# Substitutions in a minibinder against 2-hydroxychromene-2-carboxylate isomerase

The target, a Streptomyces 2-hydroxychromene-2-carboxylate isomerase: MKIRIWSDYVCPFCMLAEGPLEEAIEGLGIDVEIEWKPFELRPHPHPTLRPEDEYLPAIWQRAVYPMARRMGVDITLPTVSPQPYTRLAFEGYQYAAEQGRGTEYTARMFRAFFQEDQDLGQPDVLVRLAEEIGLNGQALRKALDDGTYSAAHQDALREAAAHRIQSVPTLLVGDTRIEGVPSVPRLRKAILDAHAAREEEAAIHGAACSVDGGC

The starting binder, 63 residues long: DDFESPLEMASSIFFLPGPILAAAAGAKTAEEKLRAALRYLREQGNERYARRLERMIRFFYDN

Folding the sequences together gives this model.
Amino acid sequence: MKIRIWSDYVCPFCMLAEGPLEEAIEGLGIDVEIEWKPFELRPHPHPTLRPEDEYLPAIWQRAVYPMARRMGVDITLPTVSPQPYTRLAFEGYQYAAEQGRGTEYTARMFRAFFQEDQDLGQPDVLVRLAEEIGLNGQALRKALDDGTYSAAHQDALREAAAHRIQSVPTLLVGDTRIEGVPSVPRLRKAILDAHAAREEEAAIHGAACSVDGGC
Amino acid sequence: DDFESPLEMASSIFFLPGPILAAAAGAKTAEEKLRAALRYLREQGNERYARRLERMIRFFYDN
Repeated sequence: MKIRIWSDYVCPFCMLAEGPLEEAIEGLGIDVEIEWKPFELRPHPHPTLRPEDEYLPAIWQRAVYPMARRMGVDITLPTVSPQPYTRLAFEGYQYAAEQGRGTEYTARMFRAFFQEDQDLGQPDVLVRLAEEIGLNGQALRKALDDGTYSAAHQDALREAAAHRIQSVPTLLVGDTRIEGVPSVPRLRKAILDAHAAREEEAAIHGAACSVDGGC
Repeated sequence: DDFESPLEMASSIFFLPGPILAAAAGAKTAEEKLRAALRYLREQGNERYARRLERMIRFFYDN
């Protein structure tokens, strides 16, 4: 089964969602694929935020740091200013996902930004980070220069709009929509419910094929 | 809105998209930006996110 999560690499709550996802899946005995779907909080040419202005430090002090501390996650407000546009990083995700490394790429982007203060808007940074997880850096550099994944990324953004995604992180697990950092119990329930629904549908379809013929 | 805690609710609303924050361009403080965003959400008829944002503003800024 698949879990879709809409996220942006400059969203700290999206990074905080990684742990609950991994924990909720662990030990369920269910084959779960995580699809990281793009949502650009501030697409060009909308101005991005600056960490030296008042908004980001305030939200981090009131919500991000308390939640991260409670969860035991090492996360820091980056000093990169202005915060990067994330389009190119998401085009890199399309390449990484094609290579079966979408989740690994996503984790590397979050650590680079929130733990290593790296500018994800810079193509040279993206190429080096991709090489660190075993992707072909020259192929990624050429793809970024040529816009190879631009159309695929724009299609993925249209999917977010089609689902009326208005905030990140937002998860879809079967028919269950979860907004914000999910709790492990709620996420486990959503996974188990979606799995049971898929098994019930497969049993009904399989029984129809066995009795009535034709599939 | 089925949140287990105020922090969990905050994680769903406080990181506002650029179009919503653009409506608050004249505001200087984080609280002023959030209140301007609240007015914008109500003007757009987005009552679900507006009620959620109002609760979070009251929790963090009001007594």

The site on the target has a largely nonpolar patch formed by C11, P12, F13, L41, Y55 and I59, along with charged residues such as R62, R70, E179 and R186. The binder meets it with four helices and adjoining loops. Binding has not been measured, and every structure and outcome here is a computed prediction. Each mutant is compared with its parent sequence, the best design up to that point.

## S11→A and F60→W

S11→A with F60→W, and the predicted consequence for complex formation: a loss. In binder helix 1, alanine still rests against target F13, M67 and V181, but lacks the hydroxyl that hydrogen-bonds to the V181 backbone. In helix 4, tryptophan adds contact with target I59 and A63, while binder Y61 loses its hydrogen bond to target R62. Either substitution could be responsible, and neither is kept.

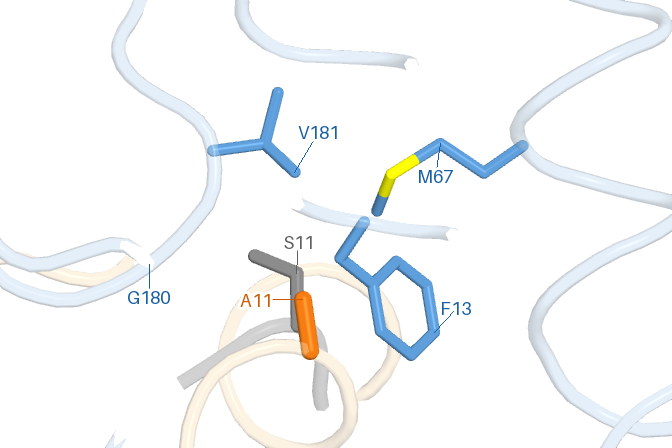
S11→A, with the old side chain in gray, the new one in orange, and target F13, M67, G180 and V181 in blue. Here and below, any dashes link polar atoms that lie close in one sampled model; the text goes by what most predictions agree on, which may be fewer bonds.

## D2→R, F3→K, F15→L and F60→E

With D2→R, F3→K, F15→L and F60→E included, the binder is expected to fall far short of the parent sequence. Neither new basic residue finds a steady partner. The smaller leucine at loop position 15 loses touch with target P12 and L56, and binder E60 trades packing against target R62 for a salt bridge. Reduced nonpolar contact is a plausible cause, though no substitution is isolated. All are dropped.

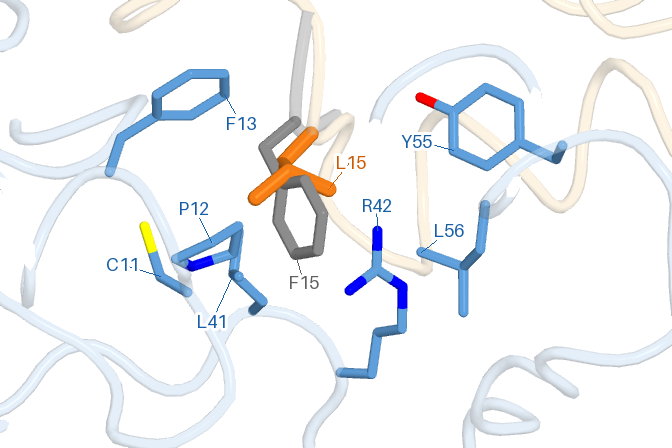
F15→L among target C11, P12, F13, L41 and L56.

## G18→T and L34→F

It seems from the prediction that G18→T and L34→F together favor binding. In helix 2, threonine keeps the backbone-to-backbone hydrogen bond with target L41, adds a side-chain bond to that backbone, and leans on target H46. In helix 3, phenylalanine retains target Y55 and also reaches I59. Both extend existing contacts, so either may supply the gain. Both carry forward.

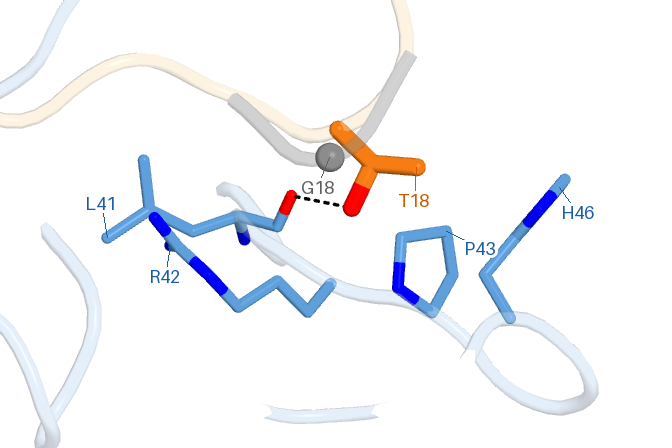
G18→T beside target L41, R42, P43 and H46.

## F3→L

Relative to the parent sequence, F3→L gives a poorer predicted binder. In the N-terminal loop, phenylalanine only grazes target E179, and leucine makes no lasting contact. Neighboring binder E4 loses its hydrogen bond to target S183, suggesting that the ring helps position the loop. F3 stays.

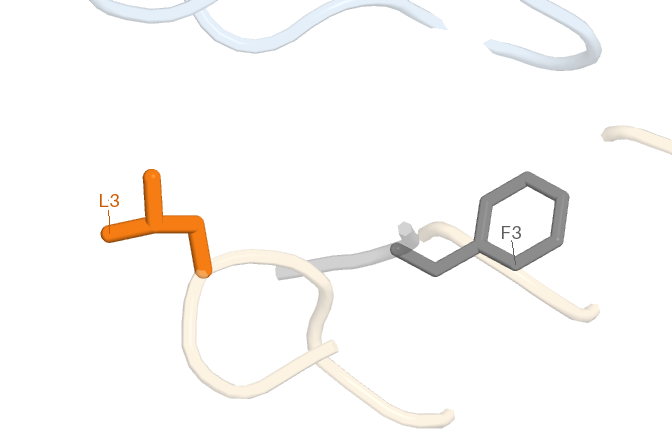
F3→L, with the old binder laid onto the new pose and no target residue near enough to draw.

## F15→M

The complex bearing F15→M is predicted to be tighter than that of the parent sequence. Methionine touches the same target residues as phenylalanine: C11, P12, F13, L41, L56 and I59. The contacts therefore do not explain the gain. A flexible chain may fit this patch more comfortably while keeping a reach that leucine lacks. M15 is adopted.

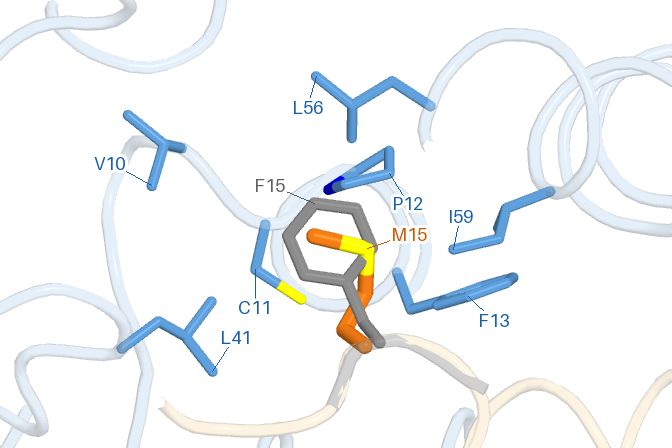
F15→M among target C11, P12, F13, L41, L56 and I59.

## E4→L, L16→D, R48→M and Y49→R

E4→L, L16→D, R48→M and Y49→R, and their computed effect on binding: a large loss. The mutant cannot be placed reliably, so its contacts are unknown. In the parent sequence, binder E4 hydrogen-bonds to target S183, binder L16 lies against target Y55, and R48 and Y49 of helix 4 both bond to target E179. Removing these side chains together may be too disruptive. None of the substitutions is kept.

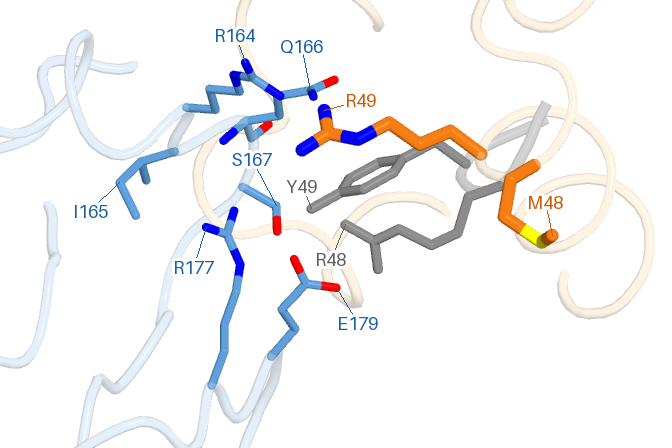
Y49→R and R48→M laid onto the earlier design's pose, near target Q166, R177 and E179.

## R52→Q

As long as R52→Q is its only change, the binder is predicted to underperform the parent sequence by a wide margin. The salt bridge from this helix 4 position to target E179 becomes a hydrogen bond, and binder Y49 loses its own bond to that glutamate. A neutral amide appears to be a poor replacement for the positive charge. R52 stays.

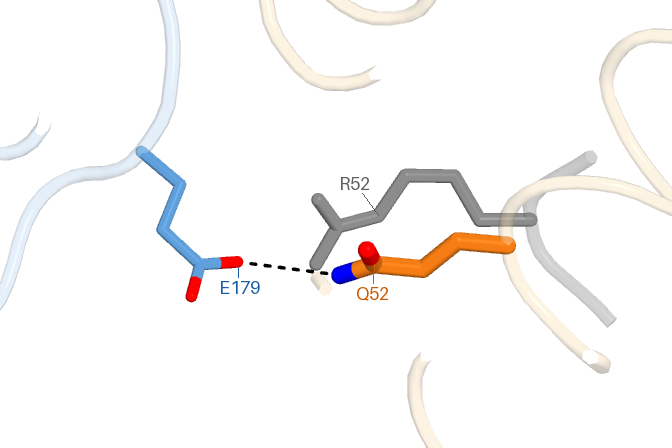
R52→Q opposite target E179.

## L21→Q

Placed in the parent sequence, L21→Q seems unfavorable to modelled binding. Leucine in helix 2 nestles against target L49 and Y55, whereas glutamine only brushes them and R42. The polar amide probably covers this hydrophobic surface less well, and leucine is retained.

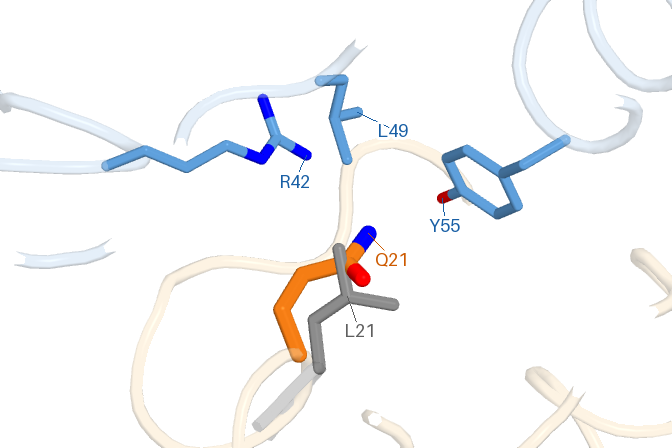
L21→Q near target R42, L49 and Y55.

## S12→A and R52→Q

Relative to the parent sequence, S12→A with R52→Q weakens predicted binding. Alanine in helix 1 preserves serine's backbone hydrogen bond to target S167 and its contact with E179. The salt bridge from binder position 52 and the hydrogen bond from binder Y49 to target E179 again disappear, making glutamine the likely cause. The contacts do not show why the loss is milder than with R52→Q alone. The pair is dropped.

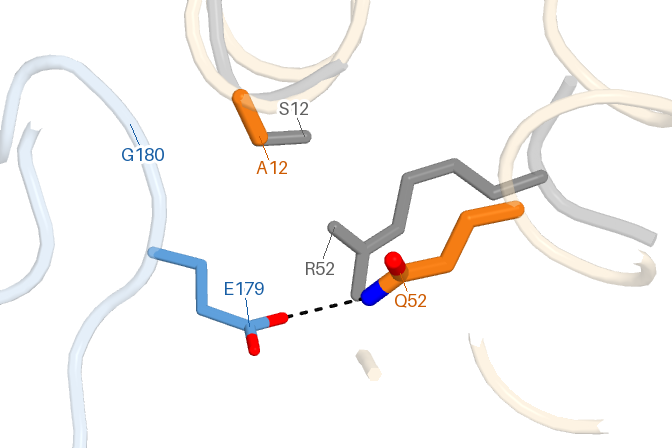
S12→A and R52→Q with target E179 and G180.

## E4→D

The modelled complex bearing E4→D is about as tight as that of the parent sequence. The shorter acid still hydrogen-bonds to target S183, and binder E8 picks up contact with target M67. This loop position apparently accepts either length, and E4 remains.

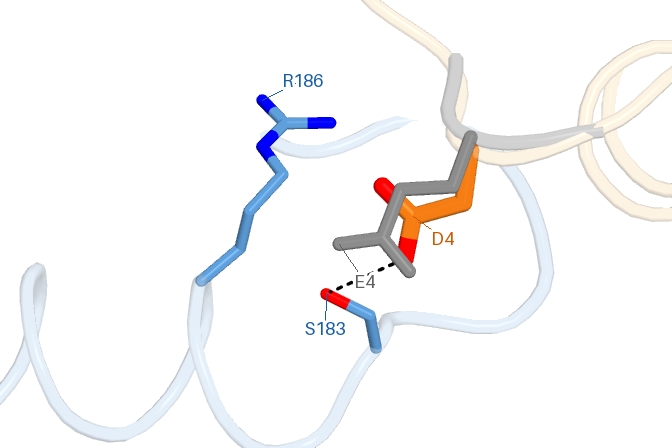
E4→D near target S183 and R186.

## A30→M

A30→M and its predicted consequence for complex formation: a loss. Methionine in helix 3 keeps contact with target Y55 and adds A58, while binder P17 gains target L41. However, binder K33 comes away from target Y55, binder F34 leaves target I59, and binder Y61 loses its hydrogen bond to target R62. The added bulk may unseat the helix. Alanine stays.

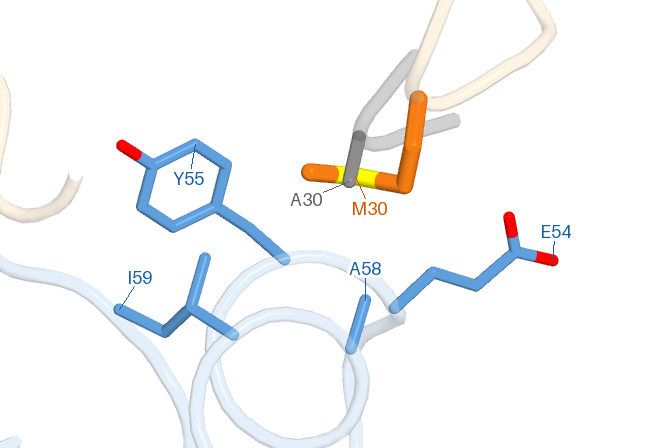
A30→M beside target E54, Y55, A58 and I59.

## K28→N

With K28→N included, the binder is expected to track the parent sequence closely. Both side chains at this loop position only skim target E54, so the lysine's charge probably contributes little. The substitution is not taken up.

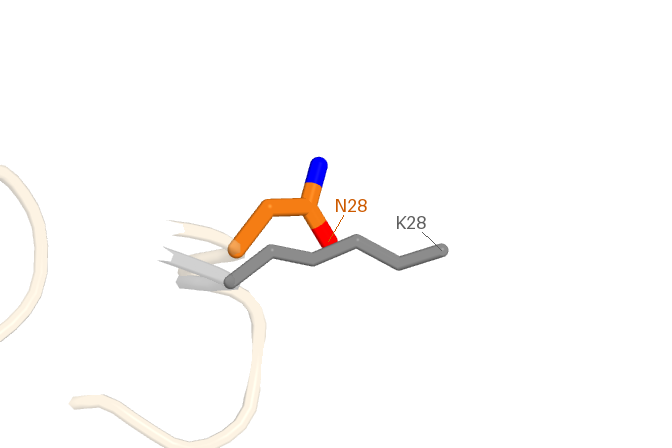
K28→N, with no target residue close enough to draw.

## T18→G and R52→Q

It seems that T18→G and R52→Q together are unfavorable to predicted binding. Glycine keeps the backbone hydrogen bond to target L41 but gives up threonine's side-chain bond and its contact with target H46, which binder P19 now touches. Glutamine again replaces the salt bridge to target E179 with a hydrogen bond. Since R52→Q alone fares even worse, this mutant does not establish what threonine is worth. Neither change is kept.

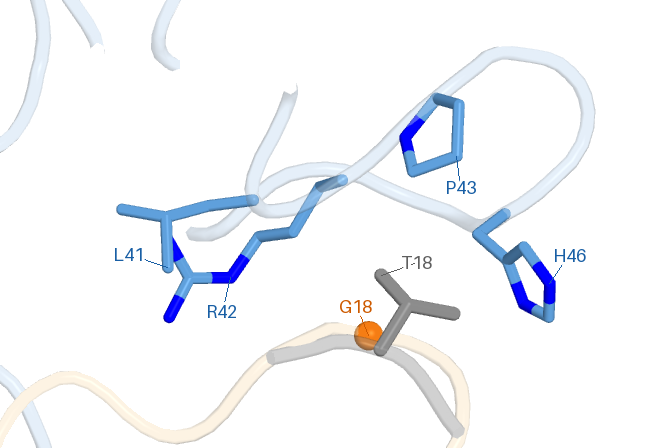
T18→G beside target L41, R42, P43 and H46.

## S5→T

Relative to the parent sequence, S5→T makes a roughly equivalent binder in the prediction. Either residue in this loop scarcely reaches target R70, and a new contact between binder Y49 and target S167 brings no evident benefit. S5 remains.

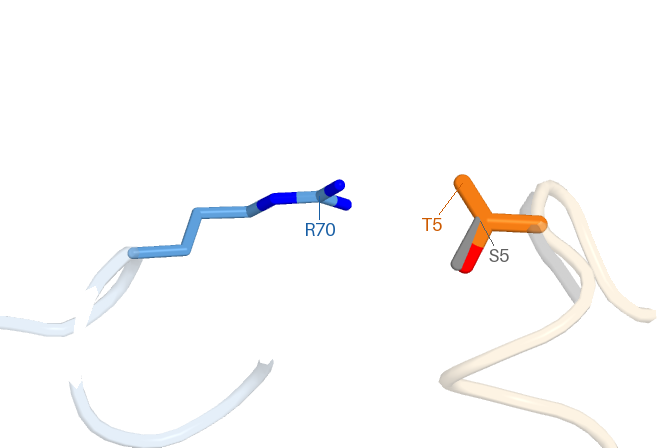
S5→T near target R70.

## L7→D, S12→A, I13→L and I20→V

The complex bearing L7→D, S12→A, I13→L and I20→V is computed to be tighter than that of the parent sequence. In helix 1, aspartate gives up leucine's contacts with target A63 and P66, keeps M67, and forms a salt bridge with R70. Binder A12 stays against target E179, here without the backbone bond to S167. Binder positions 13 and 20 have no steady target contact before or after.

Elsewhere, binder F3, E4 and E8 settle against target E179, R186 and P182, respectively, while binder M15, A30 and N46 lose their respective links to target L41, Y55 and Q166. The new charge pair and a closer N-terminal segment may explain the gain, but no single substitution can be credited. All four carry forward.

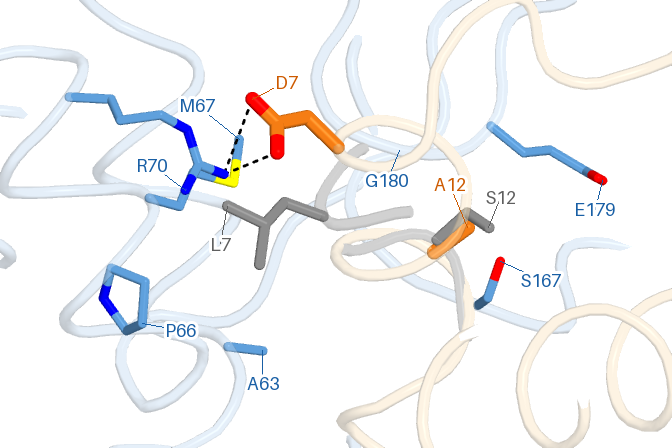
L7→D and S12→A with target A63, P66, M67, R70, S167 and E179.

## K28→A

K28→A and its predicted effect on complex formation: no appreciable difference. Alanine, like lysine and asparagine, has only glancing contact with target E54, consistent with a tolerant loop position. K28 stays.

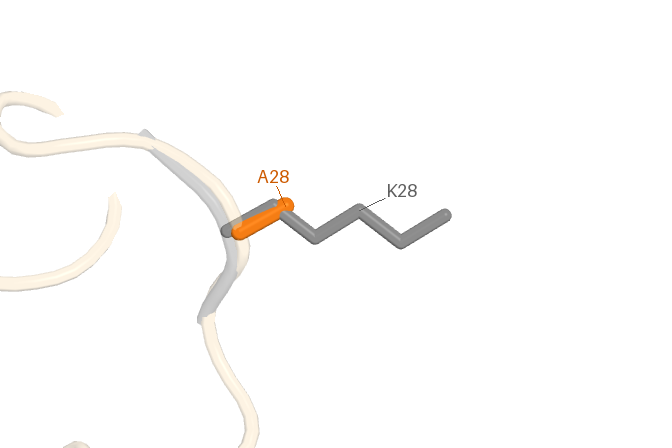
K28→A, with no target residue within drawing distance.

## L16→Y and R48→D

With L16→Y and R48→D included, the binder is expected to perform far below the parent sequence. No dependable bound structure emerges. In the parent sequence, the backbone of binder L16 hydrogen-bonds to target R42 and Y55, and binder R48 pairs with target E179. Aspartate could repel that glutamate, and tyrosine could distort the loop, but their effects cannot be separated. Both are dropped.

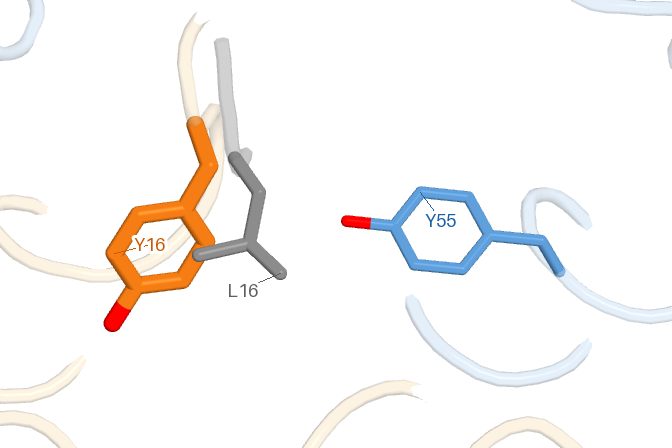
L16→Y near target Y55.

## The resulting design and what the target favors

The best design overall: DDFESPDEMASALFMLPTPVLAAAAGAKTAEEKFRAALRYLREQGNERYARRLERMIRFFYDN

It carries L7→D, S12→A, I13→L, F15→M, G18→T, I20→V and L34→F. It is predicted to bind far better than the starting design, with a confidently modelled interface.

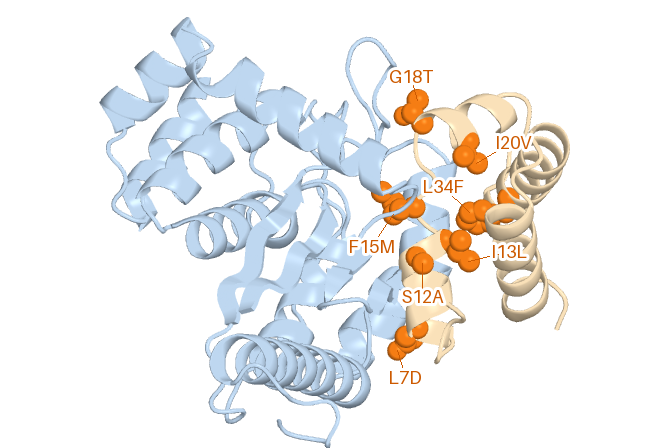
The whole final complex, with the target in pale blue, the binder in pale orange, and side chains that differ from the start as orange spheres.

The predictions favor nonpolar side chains over the target's hydrophobic surface: methionine at binder position 15 against target C11, P12 and F13, and leucine at 21 against target L49 and Y55. Binder F14 and F34 add aromatic contact with target I59, and binder F60 and Y61 lie along target R62. Small hydroxyl residues at binder positions 11 and 18 bond to the target backbone, although neither is tested alone.

Around this patch, the predictions favor complementary charge: arginines at binder positions 48 and 52 facing target E179, with the clearest evidence for 52, and acids at 4, 7 and 8 facing target R186 and R70. Binder positions 5 and 28 tolerate the changes tried. The predictions argue against neutralizing binder R52, making L21 polar, enlarging A30 to methionine or replacing the F3 ring with leucine, and they counsel caution in changing L16 and R48 together.